A proline sits at one end of this site on adenylate kinase from Pseudomonadaceae, its ring offering a small nonpolar surface. From there a helical stretch presents lysines, threonines, a methionine and leucines, and a loop carrying a serine and an aspartate lies beyond.

The target sequence was: MHIALFGVAGSGKSTLTKELVSTNPEYVGLSASALLKQIGRPIEISNIGSDSLSINQQQLITAYASLKQASENTIVEFHAVIETENKEFWVPIEVLRQLNPDLIFFINASPADVFYRRTHDKSKFRKIISKPKISKLQTMALLHLTKAYSSDRLNIVSNSDAFRLISKAITRDKK

The starting design, a 64-residue minibinder, was: MSESEEDREIYREMEEYLERFIRFLERRARDARRRGDADGVESNRRLIRFLRKLLSEPRRKRRQ

A model of the two together, with the target as the first chain:
């Protein structure tokens, strides 16, 4: 089972992945940035041109395909949008489709919780945006995914029910 | 006048995107129905229900 976990920066993806892997040790859990880092392609926020981001996305497709071949069960954290200092880079629909996970979960976190997480850990985030801007960004990210993936593969979860719903999907797959 | 107006404009833009996207999903559900894809119909309707709930719950607070 290959699960893709989406959500804006500060939505709680990494914490959720750790909890899921702790209770399902047959799963390999990582972020897209960790996959790129393993192949020497870290995301460079300060020097982002469309060509550099496109090359990283093609490398991500390859790295993710290799991970799926090496591991029967994965949870990988992805971004539908990459926030830079000056603008937003929307991952092309075709790139998202080529990732081709089995199940897709999108964390719809409260804008207040996202704002708190971003301000609490300033070392991870260069720019703190307002709660209304977070709400817009998260909504636009969800809409972007619904264009890329069929609705039957895309599951919307909240922070309060994400662990339960994803664990349920994992249990159904084992049967 | 400045911050409150910026917030209202952001919410107004979000409402426009959501309403437009609900119409897109309604078309996708109709296309799925024409194909006999019952799972596609139900999954698109589930997304529409979610987006309508998202549109309605914060509206009261955003307009104040």

All structures and binding changes here were computed, not measured in the lab. Below, residues numbered above 100 are the target's and the rest are the binder's.

In the starting model, the binder's first helix ran from Pro132 past Met140 and Leu143 to Ser151, while its second covered Leu142, Ile156 and the Ser151 loop. Each mutant was built on the current lead, initially this design, and compared with it.

Ile10Asp had a strongly suspect structure and a negative predicted effect. Ile10, in the first helix, had rested against Pro132, Lys133 and Lys136, and with aspartate the complex could not be placed reliably. A carboxylate might seem suited to lysines, but the isoleucine was probably using their aliphatic stems and the proline ring.

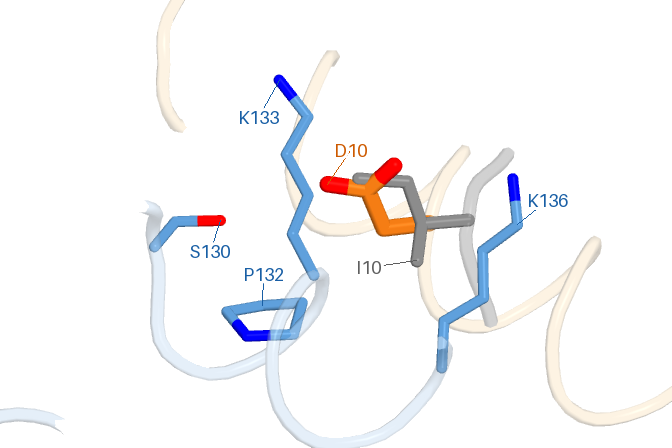
Ile10Asp beside Pro132, Lys133 and Lys136, with the old side chain gray, the new one orange and target residues blue. These views use one predicted model apiece and draw its polar contacts as dashes; the text follows the consensus of the predictions, so the two can differ.

For Asp39Arg, in the second helix, the predicted effect was positive, and the mutant became the current lead. Neither side chain held a steady contact with the target. Asp152 lay nearby, but the contacts did not explain the gain.

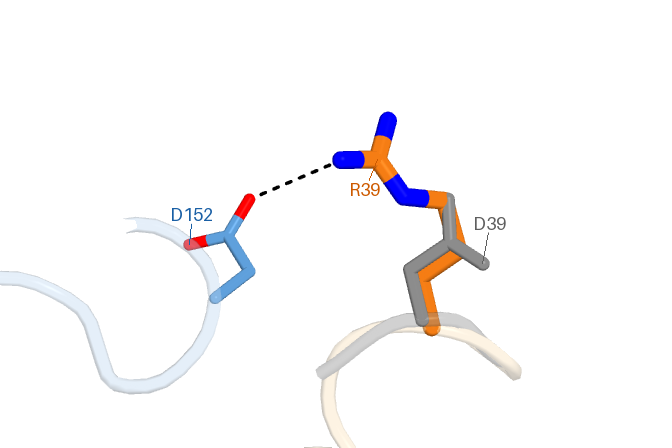
Asp39Arg and the target's Asp152.

Asn44His had a negative predicted effect. Asn44, in the second helix, had hydrogen bonded to Ser151, which the histidine only grazed. Ser43 picked up a bond to Ser151, while Arg28 lost its bonds to that serine and the Thr146 backbone. The bulkier ring may have fitted poorly against the loop.

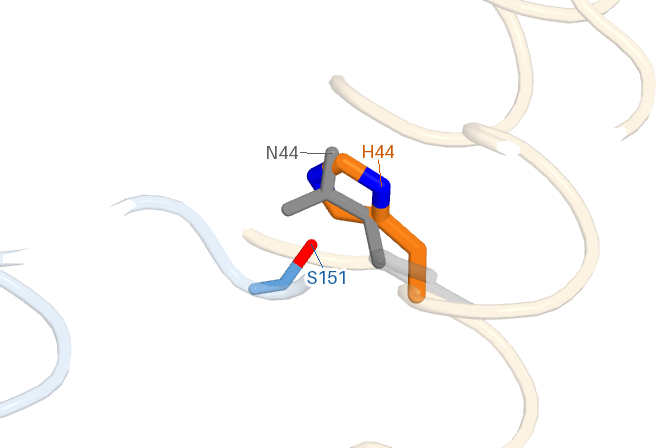
Asn44His and the target's Ser151.

Leu25Phe gave a large positive predicted effect and was carried forward. Leu25 had made no steady contact from the first helix, whereas phenylalanine reached Thr146, which Phe21 relinquished. Ser43 gained a hydrogen bond to Ser151, and Arg28 lost its bonds to Ser151 and Thr146. That same exchange had accompanied Asn44His, so the benefit more likely came from the ring covering the threonine.

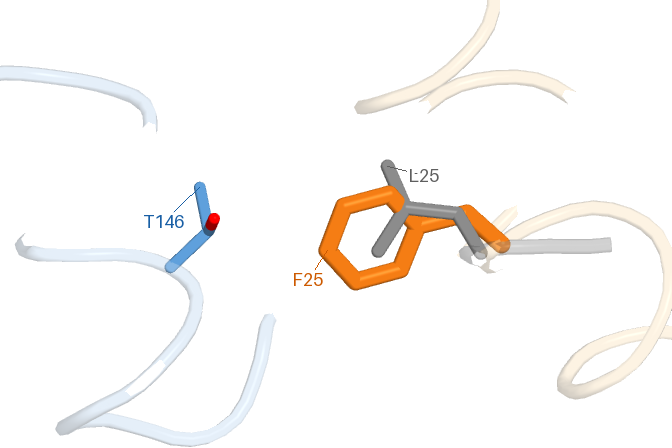
Leu25Phe and the target's Thr146.

With Tyr11Glu, Arg39Met and Ser43Lys together, the predicted effect was strongly negative, and no dependable binding pose emerged. Tyr11 had lain against Pro132, Arg39 had by now been brushing Asp152, and Ser43 had nestled against Ser151 and Asp152. Both ends of the interface were altered, so the blame could not be assigned.

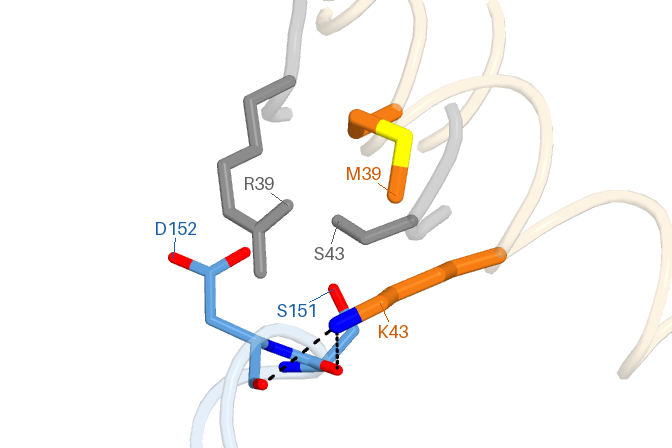
Ser43Lys and Arg39Met near Ser151 and Asp152.

The combination of Asp7Leu, Phe21Tyr and Ser43Gln had a large negative predicted effect. Leucine still met Pro132, and tyrosine kept the phenylalanine's contacts with Leu143 and Lys147. Glutamine stayed against the loop but lacked the serine's hydrogen bond to Ser151, making it a plausible, unproven culprit.

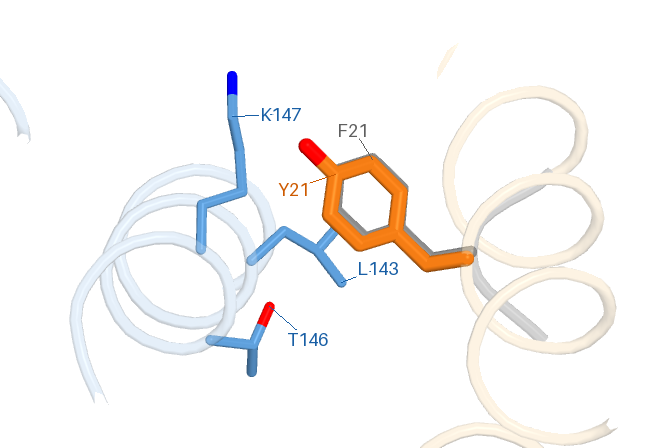
Phe21Tyr with Leu143, Thr146 and Lys147.

Tyr17His, Leu18Asp and Phe21His were introduced together, and the predicted effect was sharply negative. The original residues had covered Met140, Thr139, Leu143 and Lys147 from the middle of the first helix. The binder now adopted another pose, with both histidines near Val157, His17 hydrogen bonded to Ser158 and Asp161, and Asp18 out of steady contact. Making this hydrophobic face polar probably removed its hold on the original site.

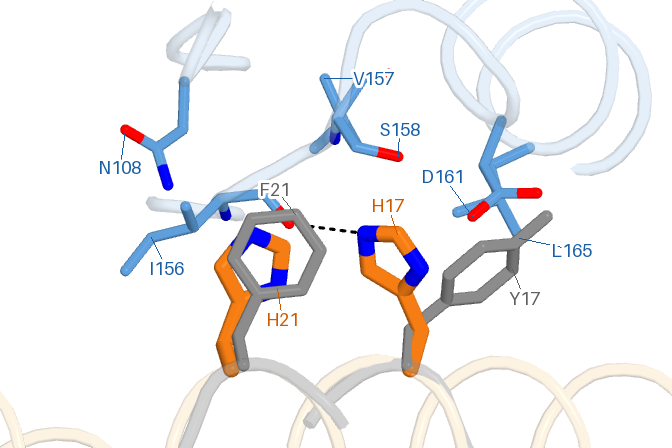
Tyr17His and Phe21His near Ile156, Val157, Ser158 and Asp161, with the old binder laid onto the new pose.

A mutant carrying Asp7Asn, Glu13Tyr and Gly40Ser had a positive predicted effect and became the current lead. Asn7 stayed on Pro132, and position 40 remained without steady contact. Tyr13 gave up the glutamate's salt bridge to Lys136 but lay against both that lysine and Met140, while Leu18 gained Leu143. Broader nonpolar packing may have outweighed an ion pair, although no substitution was isolated.

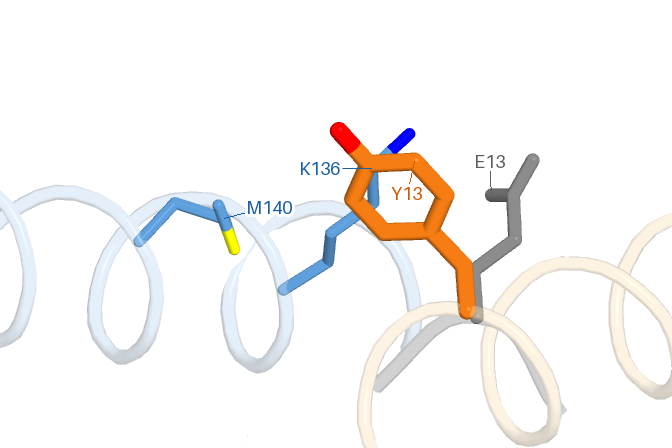
Glu13Tyr with Lys136 and Met140.

The predicted effect of Pro58Ala was positive, and it was kept. Neither residue steadily touched the target, but Met14 gained contact with Thr139, and Glu57 lost a hydrogen bond to Ser135 that it had been making in the current lead. Proline cannot donate a backbone hydrogen bond, so alanine may have regularized the end of the second helix.

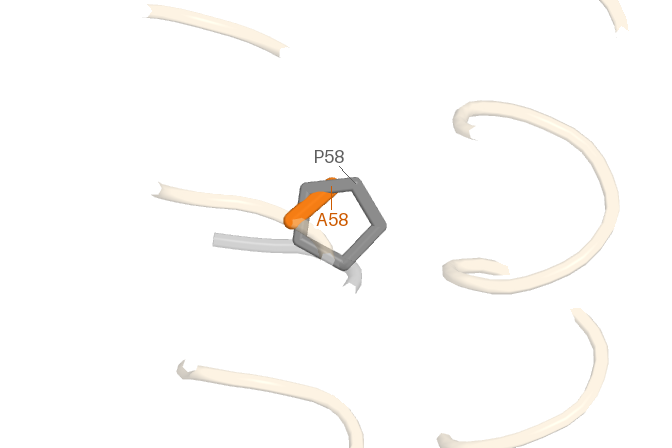
Pro58Ala, with no target residue close enough to be drawn.

Leu51Tyr produced a large negative predicted effect. Leu51 had packed against Leu143 from the second helix, and tyrosine spread onto Leu142 and Thr146 as well. Leu47 shifted from Thr146 to Ser151, and Asn44 formed a hydrogen bond to that serine. Despite its wider reach, the ring probably crowded a space that leucine already filled.

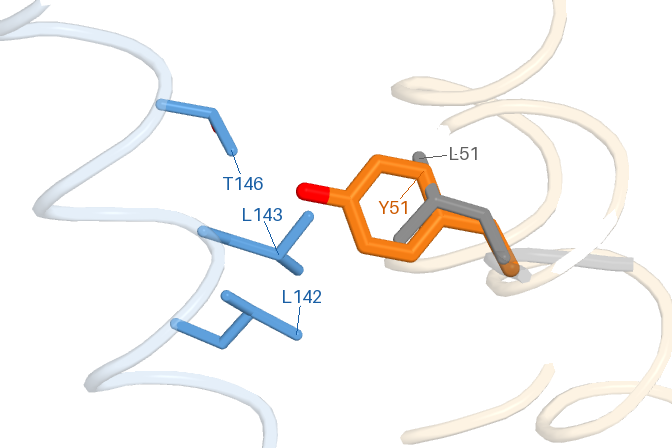
Leu51Tyr among Leu142, Leu143 and Thr146.

For Ile10Trp, the predicted effect was strongly negative. The isoleucine's fit against Pro132, Lys133 and Lys136 gave way to a complex with no reliable placement. Taken with the aspartate result, this suggested that the position needed a side chain both nonpolar and compact.

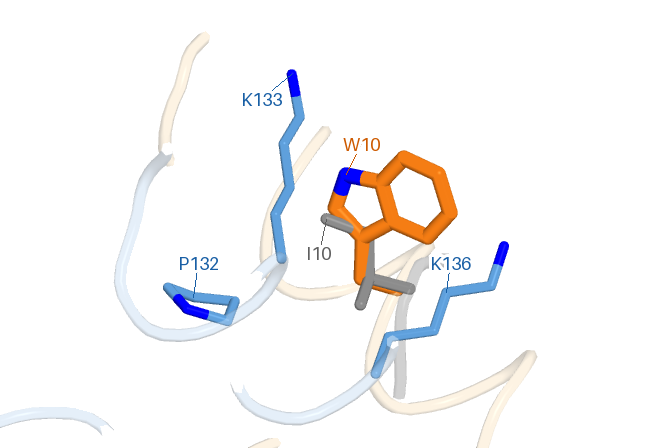
Ile10Trp with Pro132, Lys133 and Lys136.

Tyr17Glu was essentially neutral in its predicted effect and was not adopted. Glutamate lay against Met140 as tyrosine had, perhaps through its methylene groups. With Tyr13 also covering that methionine, an aromatic ring here appeared dispensable.

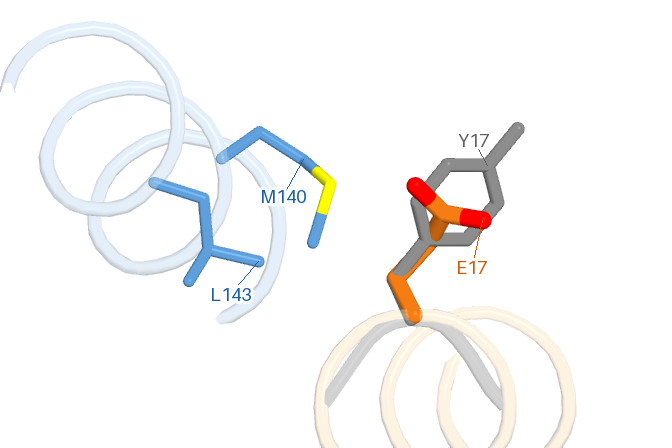
Tyr17Glu near Met140 and Leu143.

Arg39Asp, restoring the starting residue, made little predicted difference, and arginine stayed. Its glancing contact with Asp152 disappeared without evident cost. This argued against an important charge pair and left the earlier gain unexplained.

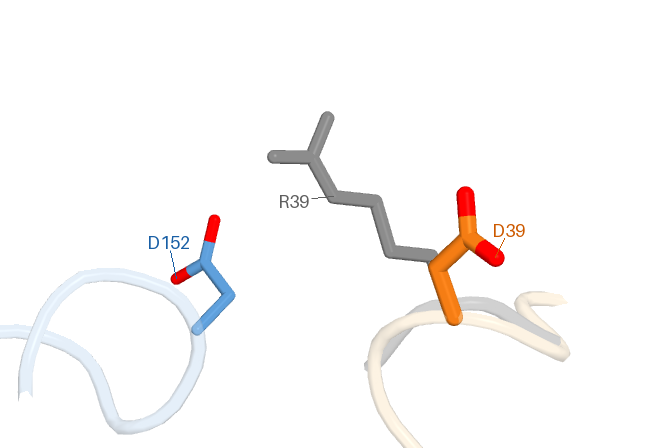
Arg39Asp and the target's Asp152.

The predicted effect of Leu54Pro was large and negative. Leu54 had only skimmed Asn108, Thr139 and Leu142, and proline made no steady contact. Elsewhere, Tyr13 left Met140, Met14 left Thr139 and Ser43 lost its bond to Ser151, while Tyr17 and Phe25 moved onto Leu143. Such scattered changes suggested that proline distorted the second helix and reseated the binder.

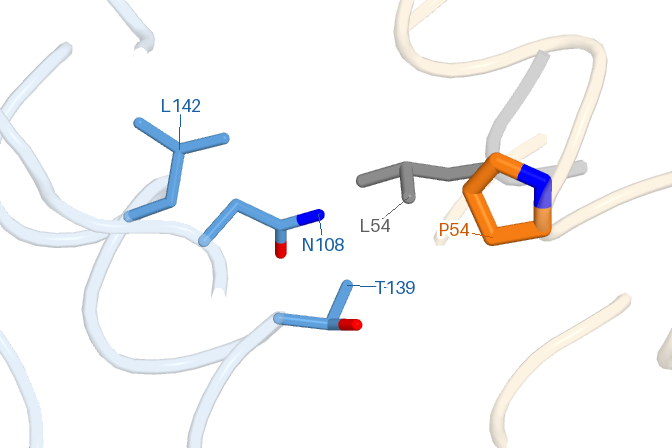
Leu54Pro near Asn108, Thr139 and Leu142.

Asn7Ala had a roughly neutral predicted effect, so the current lead stood. Alanine touched Pro132 just as asparagine had, implying that this contact needed little beyond a beta carbon.

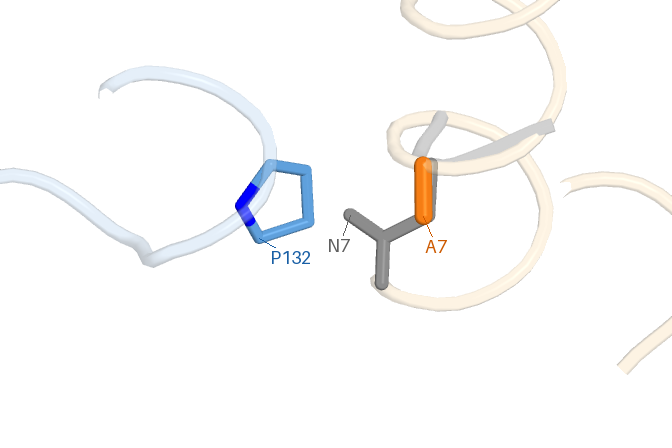
Asn7Ala and the target's Pro132.

Together, Arg39His, Ser43Lys and Leu54His had a strongly negative predicted effect. His39 still brushed Asp152, and His54 skimmed Asn108 and Thr139 but no longer Leu142. Lys43 remained against the loop, with no hydrogen bond to Ser151 and no salt bridge to Asp152. Losing the serine was again a candidate cause, though a polar ring at position 54 could also have contributed.

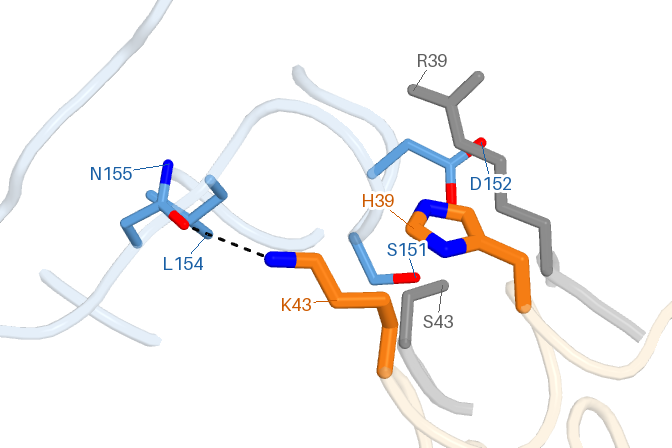
Ser43Lys and Arg39His near Ser151, Asp152, Leu154 and Asn155.

When Glu6Trp, Phe21Gln and Ser43Arg were combined, the predicted effect was heavily negative. The salt bridge from Glu6 to Lys133, the packing of Phe21 on Leu143 and Lys147, and the bond from Ser43 to Ser151 all vanished as the binder changed pose. Trp6 settled against Phe105, Leu165 and Ala169, Gln21 hydrogen bonded to Ser135 and Thr139, and Arg43 found no steady partner. Their separate contributions could not be resolved.

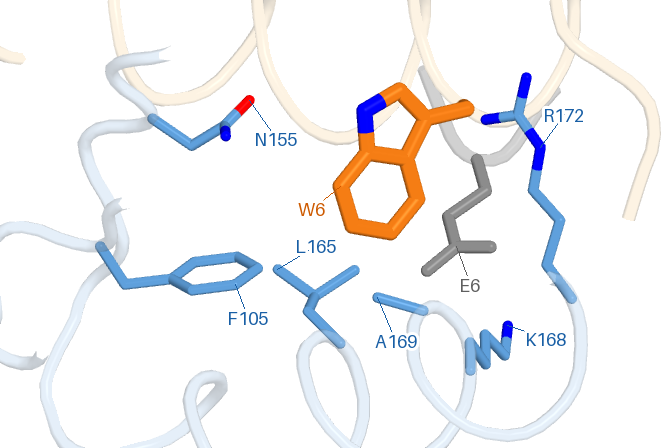
Glu6Trp near Phe105, Leu165 and Ala169, with the old binder laid onto the new pose.

Phe21Tyr on its own had a negligible predicted effect and was not retained. The ring still lay against Leu143 and Lys147, apparently indifferent to the added hydroxyl. The earlier setback involving this substitution therefore more likely arose from Ser43Gln or Asp7Leu.

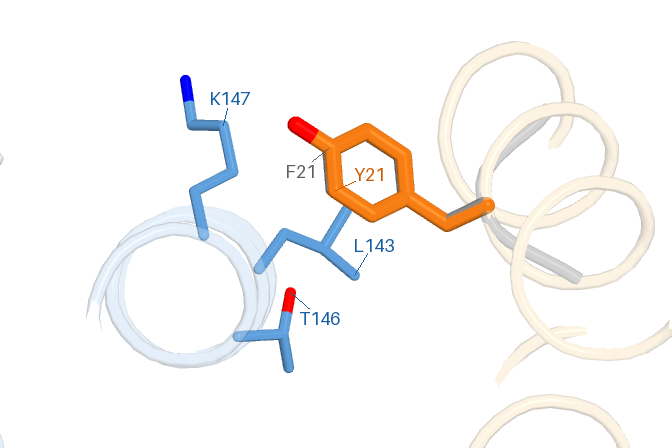
Phe21Tyr alongside Leu143, Thr146 and Lys147.

The best design overall carried Asp7Asn, Glu13Tyr, Leu25Phe, Asp39Arg, Gly40Ser and Pro58Ala. Its interface was modelled with confidence, and its predicted binding was far better than that of the starting design.

Its sequence was: MSESEENREIYRYMEEYLERFIRFFERRARDARRRGDARSVESNRRLIRFLRKLLSEARRKRRQ

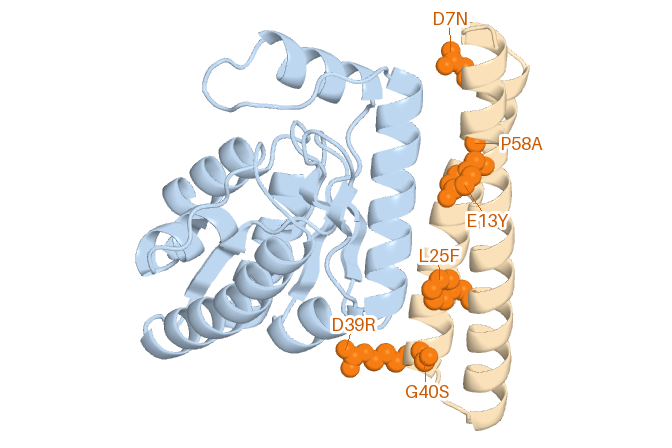
The final complex, with the target pale blue, the binder pale orange and side chains that differ from the start as orange spheres.

For this target, the predictions favored a largely nonpolar face along the binder's first helix. That meant a compact hydrophobic residue at position 10 against Pro132 and the lysine stems, phenylalanine or tyrosine at 21 over Leu143 and Lys147, and phenylalanine at 25 on Thr146. Tyr13 across Lys136 and Met140 belonged to a favorable combination. Tyr11, Met14, Leu18 and the Glu6 salt bridge completed this face, though none was tested alone. On the second helix, the models favored leucine at 51 against Leu143, flanked by Leu47 and Phe50, asparagine over histidine at 44, and alanine over proline at 58. Serine at 43, bonded to Ser151, looked worth keeping, although it was only ever replaced alongside other residues. Positions 7, 17 and 39 tolerated some variety. The predictions disfavored aspartate or tryptophan at 10, tyrosine at 51, proline at 54, and making the center of the first helix polar at several positions at once.